Engineer: The target is a DUF6180 family protein from Paracoccus.

Target sequence: MRSSLGIPFNVPARNGAFPPMRSGSGGLILWSYLRSDSMTAFGTHGELSMTRFTLLLSAAGLCGLSLPAFAQNADFSLTYHVERTPAAQLSIETCGDVVAQMAQQAGLRADTQSHPGQLVTVIGGDEGNGAFIAQCIAVEGTTVSVVQGIDYRQQKGSLGNFADQAFAAVKAAVN

Starting nanobody, numbered sequentially: EVQLVESGGGVVQPGGSLRLSCVASRIISDFNFIAWYRQTPGNQRDWLATISDQGNAFYADSVKGRFTVSRDNAKNTVYLQMNSLRPEDTALYYCRDFEGDYWGQGTLVTVSS

The two are predicted to dock like this:
Amino acid sequence: MRSSLGIPFNVPARNGAFPPMRSGSGGLILWSYLRSDSMTAFGTHGELSMTRFTLLLSAAGLCGLSLPAFAQNADFSLTYHVERTPAAQLSIETCGDVVAQMAQQAGLRADTQSHPGQLVTVIGGDEGNGAFIAQCIAVEGTTVSVVQGIDYRQQKGSLGNFADQAFAAVKAAVN
Amino acid sequence: EVQLVESGGGVVQPGGSLRLSCVASRIISDFNFIAWYRQTPGNQRDWLATISDQGNAFYADSVKGRFTVSRDNAKNTVYLQMNSLRPEDTALYYCRDFEGDYWGQGTLVTVSS
């Protein structure tokens, strides 16, 4: 099973390596943080609680139902990444181009929109199953890279995994 | 400790081809990304191409269509195939392992008539 690289949305239980808005000058710290800092958020549909599941189980048969209750009936799962890098080490054009190349290789539809010197946005998805967006933003000599993937009606899947891999690819293209 | 060793550099005429090798001291299937960079005197290193442990490759605009990165996990080796070389491709070429942030020592490529 491919493990999700997304960080849970209700994070930051883990301290320590928490500095989210550092410039790329701390690249080693950011790289370690990236390897462990996948985020995943999900919305639940109607809150299938253990209490209600227990009541249903009392009538139908007890053992075979215990595991699906934890499978998550999420309305969606959101995976996102954010990083800051000095513009001299990563331009918004390179950031967006890397995401677009990764989307093509993943077989995802993607469209790139560019506002020169300010913003490159790559959006796309897998028809009916989910979507992604990457935003590469120029802020005062810094590139802010935001990559998000959403999986519809499921736990983290192909779009969350894409967000992880695309963001890692952006980090692997930094000077 | 990971060691990366580049090789395959040399002198080649414009329009020629050259294949660089990056050999790792450990099994490269254990890291996500290996990248190629180049550096000219007085400048910082420029990113050229990266390949993932799954074989996904991506390129800087300056080399797209001319350079191809590939890997042979059995040999712990990543290759950079450089075609249609130009004088501006003259540089010291490095490979880099992002998981441990390791660099090789570099191999010199000279493109000269």

Analyst: Every structure and outcome here is computed, with the interface judged from predictions rather than measurements.

Engineer: What does N56F/Y59F do in the binder's CDR2?

Analyst: It comes out ahead in the prediction and becomes the parent sequence. N56 only grazes the target's helical M102 and Q105, whereas F56 packs against both, plausibly because a ring covers methionine and glutamine's carbons well. Position 59 keeps its backbone hydrogen bond to target Q101, while binder R96 loses one to target V174.

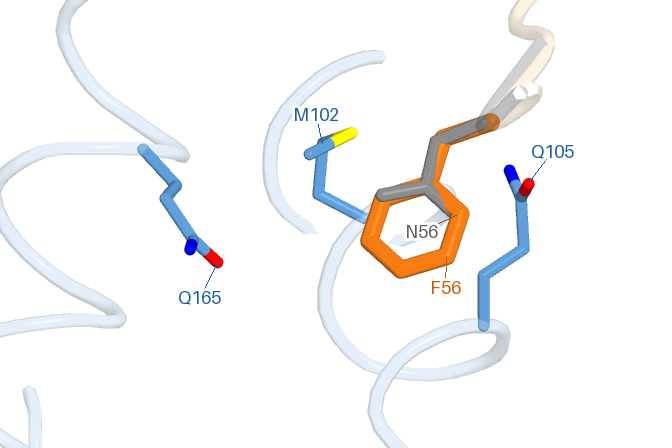
N56F beside target M102, Q105 and Q165, with the old side chain gray, the new orange and the target blue. Here and below, any dashes link polar atoms that lie close in one sampled model; a bond that most other predictions lack is treated as absent in the text.

Engineer: And A57T/F58T/F59Y, in the same loop?

Analyst: This candidate is predicted to be advantageous and is carried forward. T57 keeps the backbone hydrogen bond to target Q105 and adds one through its hydroxyl. The smaller T58 gives up target A169 but still packs against V98, Q101 and M102. Restoring Y59 preserves the bond to Q101. The extra hydrogen bond may help, though no swap is isolated.

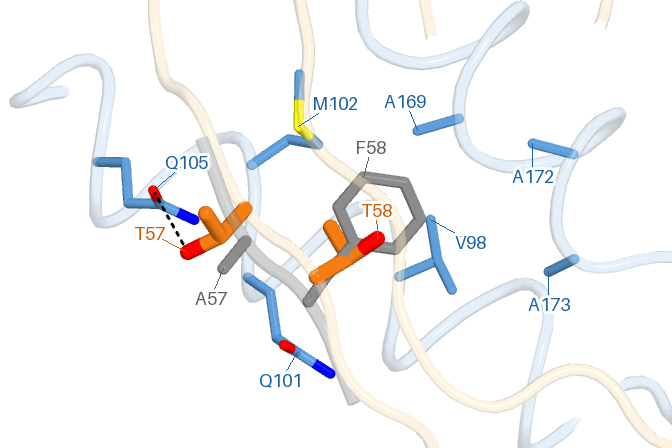
F58T and A57T with target V98, Q101, M102, Q105 and A169.

Engineer: What about T58A with F98V in CDR3?

Analyst: The pair is predicted to be tolerated, with no real change, so the parent sequence stays. A58 retains only target Q101, binder V98 keeps target A172 but loses K171, and T57's side-chain bond disappears. The contacts don't explain why these losses cost so little.

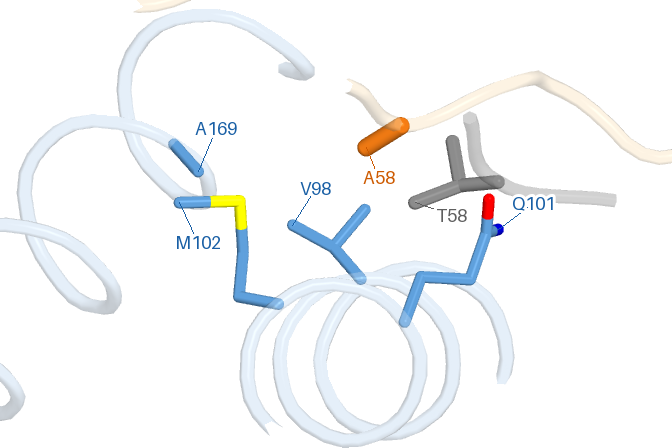
T58A with target V98, Q101, M102 and A169.

Engineer: How does F33T/F56L fare?

Analyst: It comes out behind in the prediction. In CDR1, T33 keeps target A168 but loses Q165 and A169. L56 meets the same target residues as F56: M102, Q105 and A106. Binder S52 gains a hydrogen bond to Q165, but T57 and framework Q44 each lose one. Leucine may support the loop less well than a flat ring.

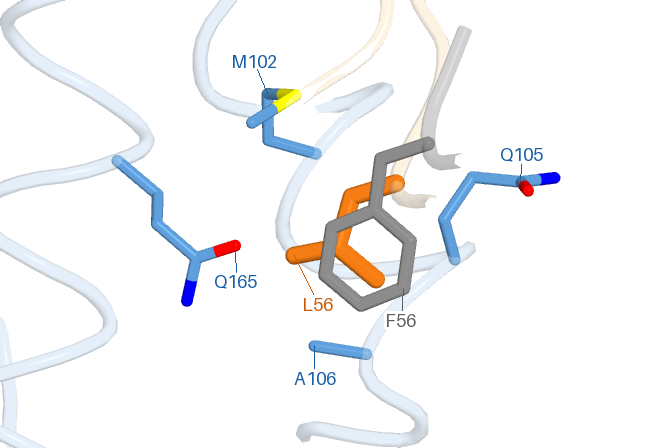
F56L with target M102, Q105, A106 and Q165.

Engineer: And F33T/S52T/F98V?

Analyst: That comes out ahead and is the new parent sequence. T33 merely brushes target A168 and A172, while binder V98 keeps the phenylalanine's contacts with K171 and A172. T52 hydrogen-bonds to target Q165, which S52 scarcely reached. The binder shifts, bringing its Q54 and F56 against Q165 too. Shedding two bulky rings may let CDR2 settle onto that helix, but the credit is shared.

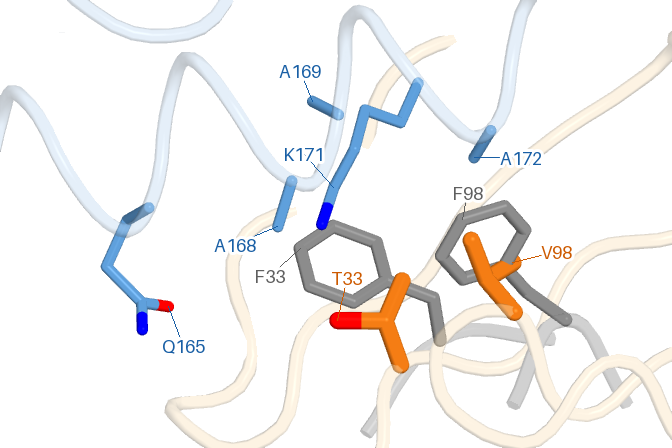
F98V and F33T with target Q165, A168, A169, K171 and A172.

Engineer: What happens with D53H/F56W in CDR2?

Analyst: The prediction is about level, and neither swap is kept. H53 packs against target Q165 where D53 made a hydrogen bond. W56 retains the phenylalanine's contacts and also reaches target F162. Broader packing may offset the lost bond.

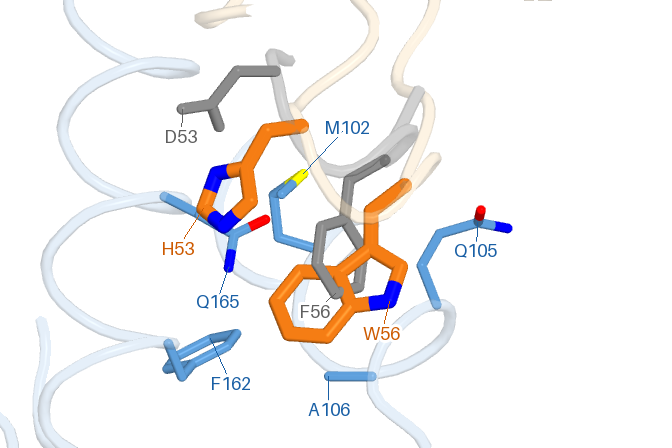
F56W and D53H with target M102, Q105, A106, F162 and Q165.

Engineer: What about A35M/Q54Y/V98L, one swap in each CDR?

Analyst: It is predicted to be damaging. M35 packs against target A172, which alanine hardly reached, and L98 keeps valine's partners. Y54 still lies against target Q165 but loses glutamine's hydrogen bond to N161. The binder shifts, and its T52 and D53 lose their bonds to Q165. Added bulk seems a poor trade for that polar network.

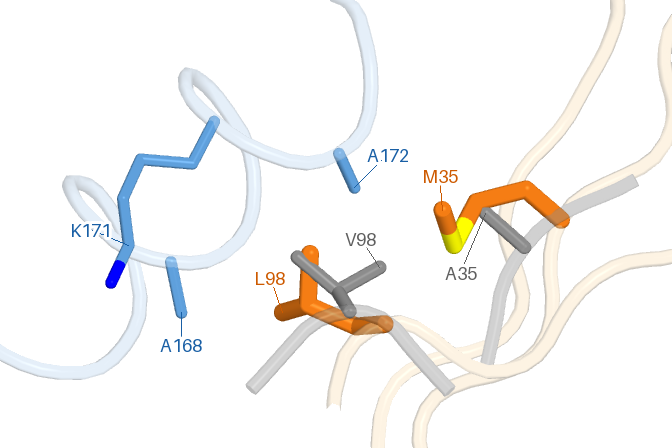
V98L and A35M with target A168, K171 and A172.

Engineer: And T50K/G55F/F56I in CDR2?

Analyst: It falls far behind, and the prediction finds no reliable placement for the binder. In the parent sequence, T50 packs against target A172, G55 skims Q105 and F56 covers the patch around M102. A long charged lysine or a ring replacing glycine could crowd the interface, and isoleucine may cover less, but the cause is unresolved.

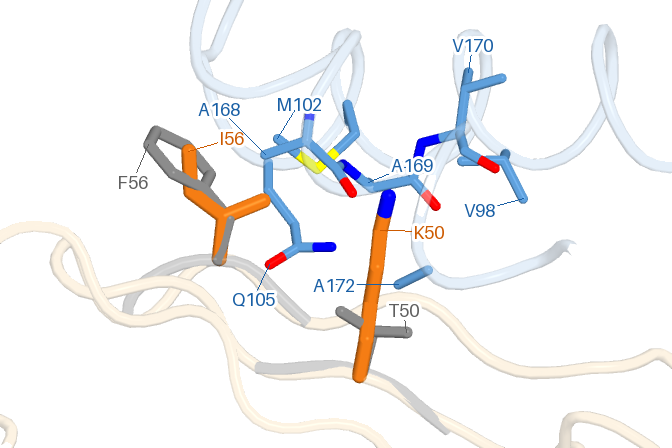
F56I and T50K laid onto the earlier design's placement, with target M102, Q105, A169 and A172.

Engineer: How about Q54F with R96Y in CDR3?

Analyst: The prediction puts it behind. F54 packs against target N161 and Q165 and bonds to Q165 through its backbone, but the hydrogen bond to N161 goes. As the binder shifts, D53's bond to Q165 goes too. R96 only grazed target K171 and V174, and Y96 makes no lasting contact. Both aromatic swaps at 54 thus accompany lost polar bonds, suggesting glutamine suits these target amides better.

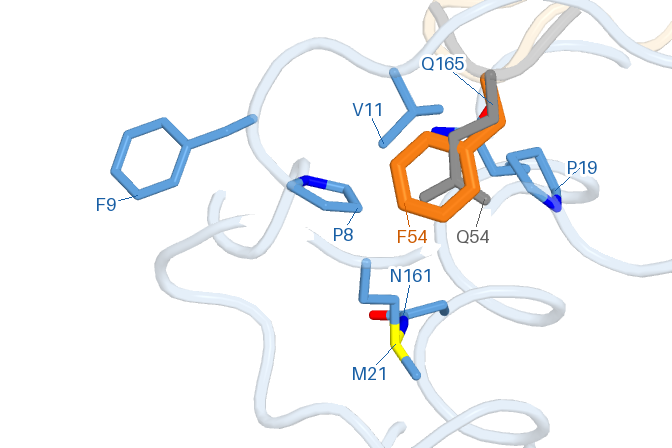
Q54F, with the old binder laid onto the new placement, near target N161 and Q165.

Engineer: What does F56Q/T57H/E99W do?

Analyst: It is predicted to be very damaging, and the binder docks differently. Q56 leaves the M102 patch, hydrogen-bonding to the backbone of target G107 and G125. H57 loses threonine's bonds to Q105. In CDR3, E99 hardly met the target, whereas W99 lies against A106, F162, Q165 and nearby residues. These new contacts apparently cannot replace the original CDR2 grip.

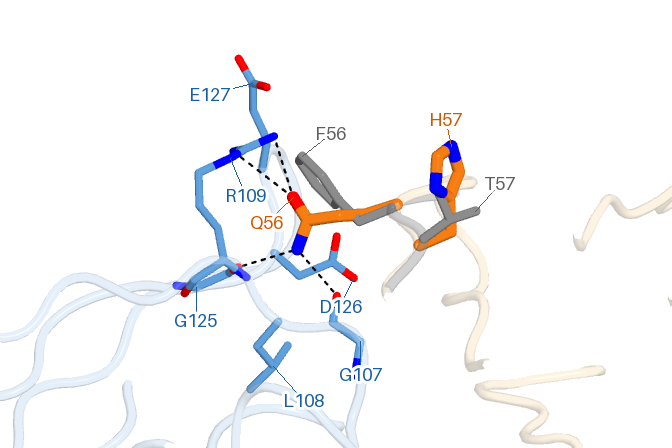
F56Q and T57H, with the old binder laid onto the new placement, near target G107, R109, G125 and D126.

Engineer: And T58H/R96L/V98I?

Analyst: This one comes out far behind, with no dependable docking to inspect. Histidine may fit poorly where T58 meets target V98, Q101 and M102. The CDR3 swaps also remove a charge and enlarge the side chain facing target K171 and A172, so blame cannot be assigned.

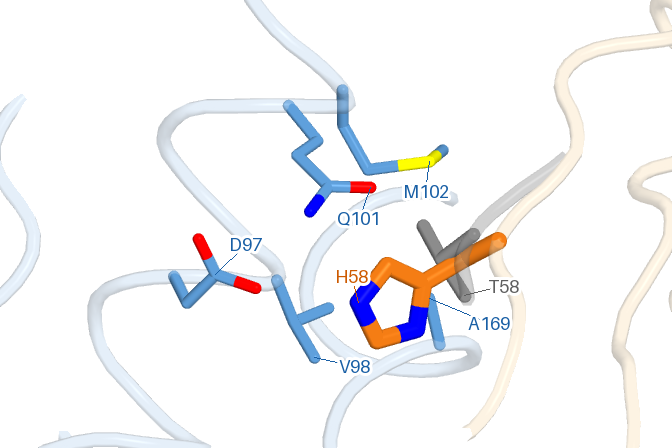
T58H with target D97, V98, Q101, M102 and A169.

Engineer: What about T33S/R96S?

Analyst: The pair is predicted to be damaging. S33 still brushes target A168 but no longer A172, and S96 loses arginine's faint contacts. Such small changes don't explain the result, though R96 might help shape the binder itself.

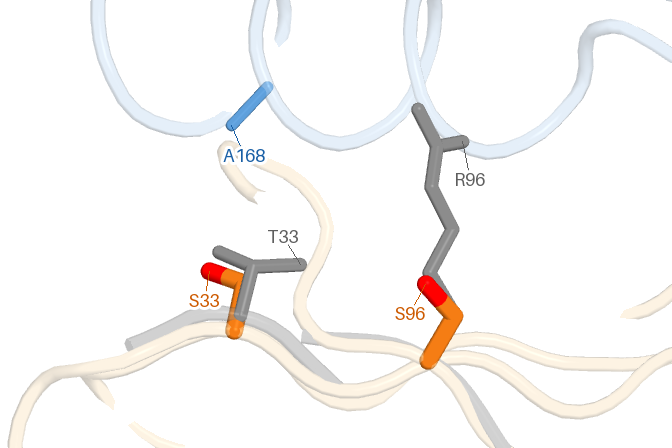
T33S and R96S, with the old binder laid onto the new placement, near target A168.

Engineer: How does T33F/T58F/V98A fare?

Analyst: It comes out behind. F33 packs against target A168, A169 and A172, and F58 regains A169, while A98 loses K171. The binder shifts, and its W47 and T50 lose their packing on A172. The restored rings may hold the binder away from its closer fit.

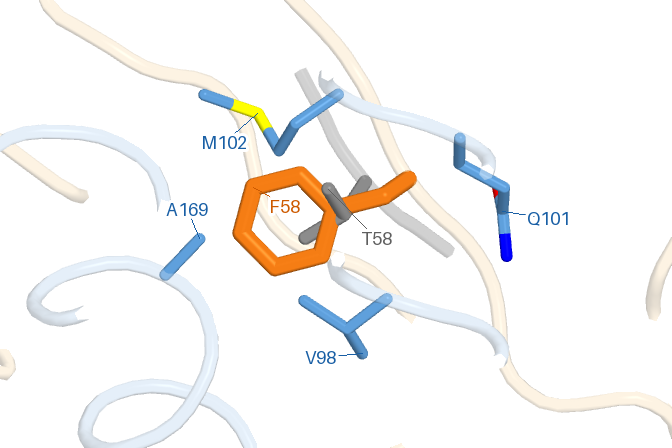
T58F with target V98, Q101, M102 and A169.

Engineer: And Q54L/F56L/T58W in CDR2?

Analyst: Heavy damage is predicted, with no trustworthy arrangement of the complex. Leucine cannot make Q54's side-chain bond to target N161, L56 removes the ring over M102, and tryptophan may be too large where T58 meets the helix. Any of these could contribute.

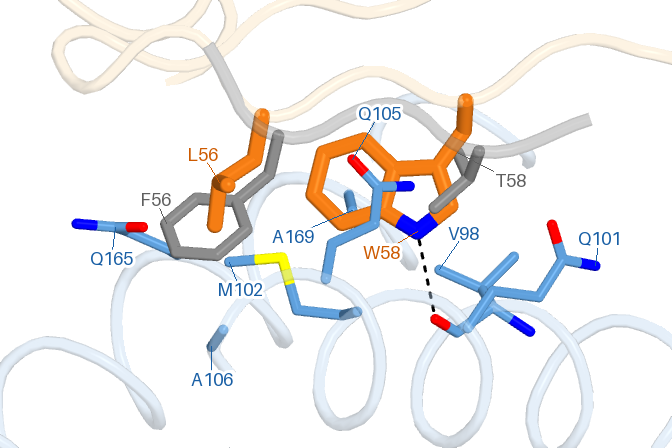
T58W and F56L with target V98, Q101, M102, Q105, A106 and Q165.

Engineer: What about F56Y/V98L?

Analyst: It is predicted to be tolerated but no better, so the parent sequence stands. Y56 keeps target M102, Q105, A106 and Q165, and L98 keeps K171 and A172. This suggests that V98L was not the main problem in A35M/Q54Y/V98L.

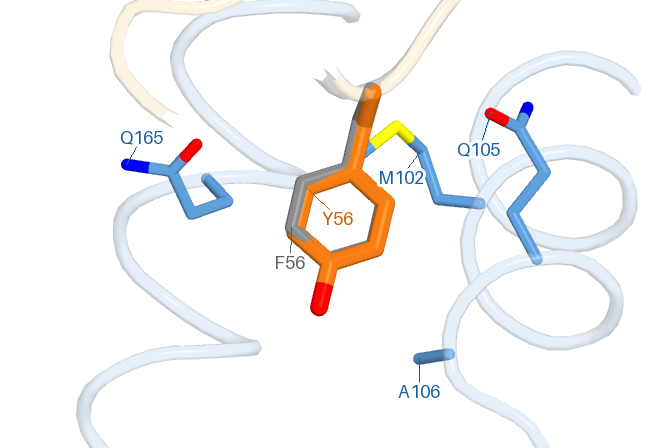
F56Y with target M102, Q105, A106 and Q165.

Engineer: Which design is best overall?

Analyst: The one carrying F33T/S52T/N56F/A57T/F58T/F98V. It comes out far ahead of the start, with a confidently predicted interface.

Final sequence: EVQLVESGGGVVQPGGSLRLSCVASRIISDFNTIAWYRQTPGNQRDWLATITDQGFTTYADSVKGRFTVSRDNAKNTVYLQMNSLRPEDTALYYCRDVEGDYWGQGTLVTVSS

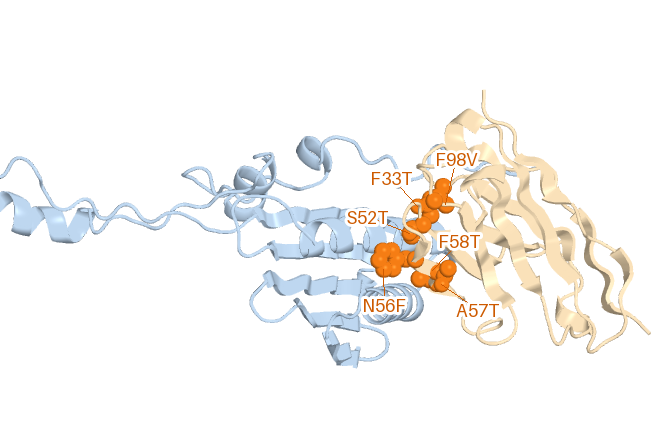
The final complex, with the target pale blue, the binder pale orange and side chains that differ from the start as orange spheres.

Engineer: So what does this target want from a binder?

Analyst: The predictions favor a CDR2 that combines packing and hydrogen bonds along the target's helices. Binder position 56 suits an aromatic ring over target M102, Q105 and A106, with tyrosine and tryptophan tolerated. Polar T52, D53 and Q54 engage target Q165 and N161, T57 bonds to Q105, and Y59's backbone holds Q101. Compact side chains suit 33, 50 and 58, and a modest hydrophobic one suits 98, facing target K171 and A172.

The framework contributes too, though these residues are never varied: W47 packs against target T94, V98, A172 and A173, Y37 and Q44 bond to target backbone, and K64 forms a salt bridge with D97.

The predictions disfavor candidates with a non-aromatic residue at 56, a ring or leucine at 54, added bulk at 58, or a replacement for R96. Those swaps always come with others, so each warning is an inference.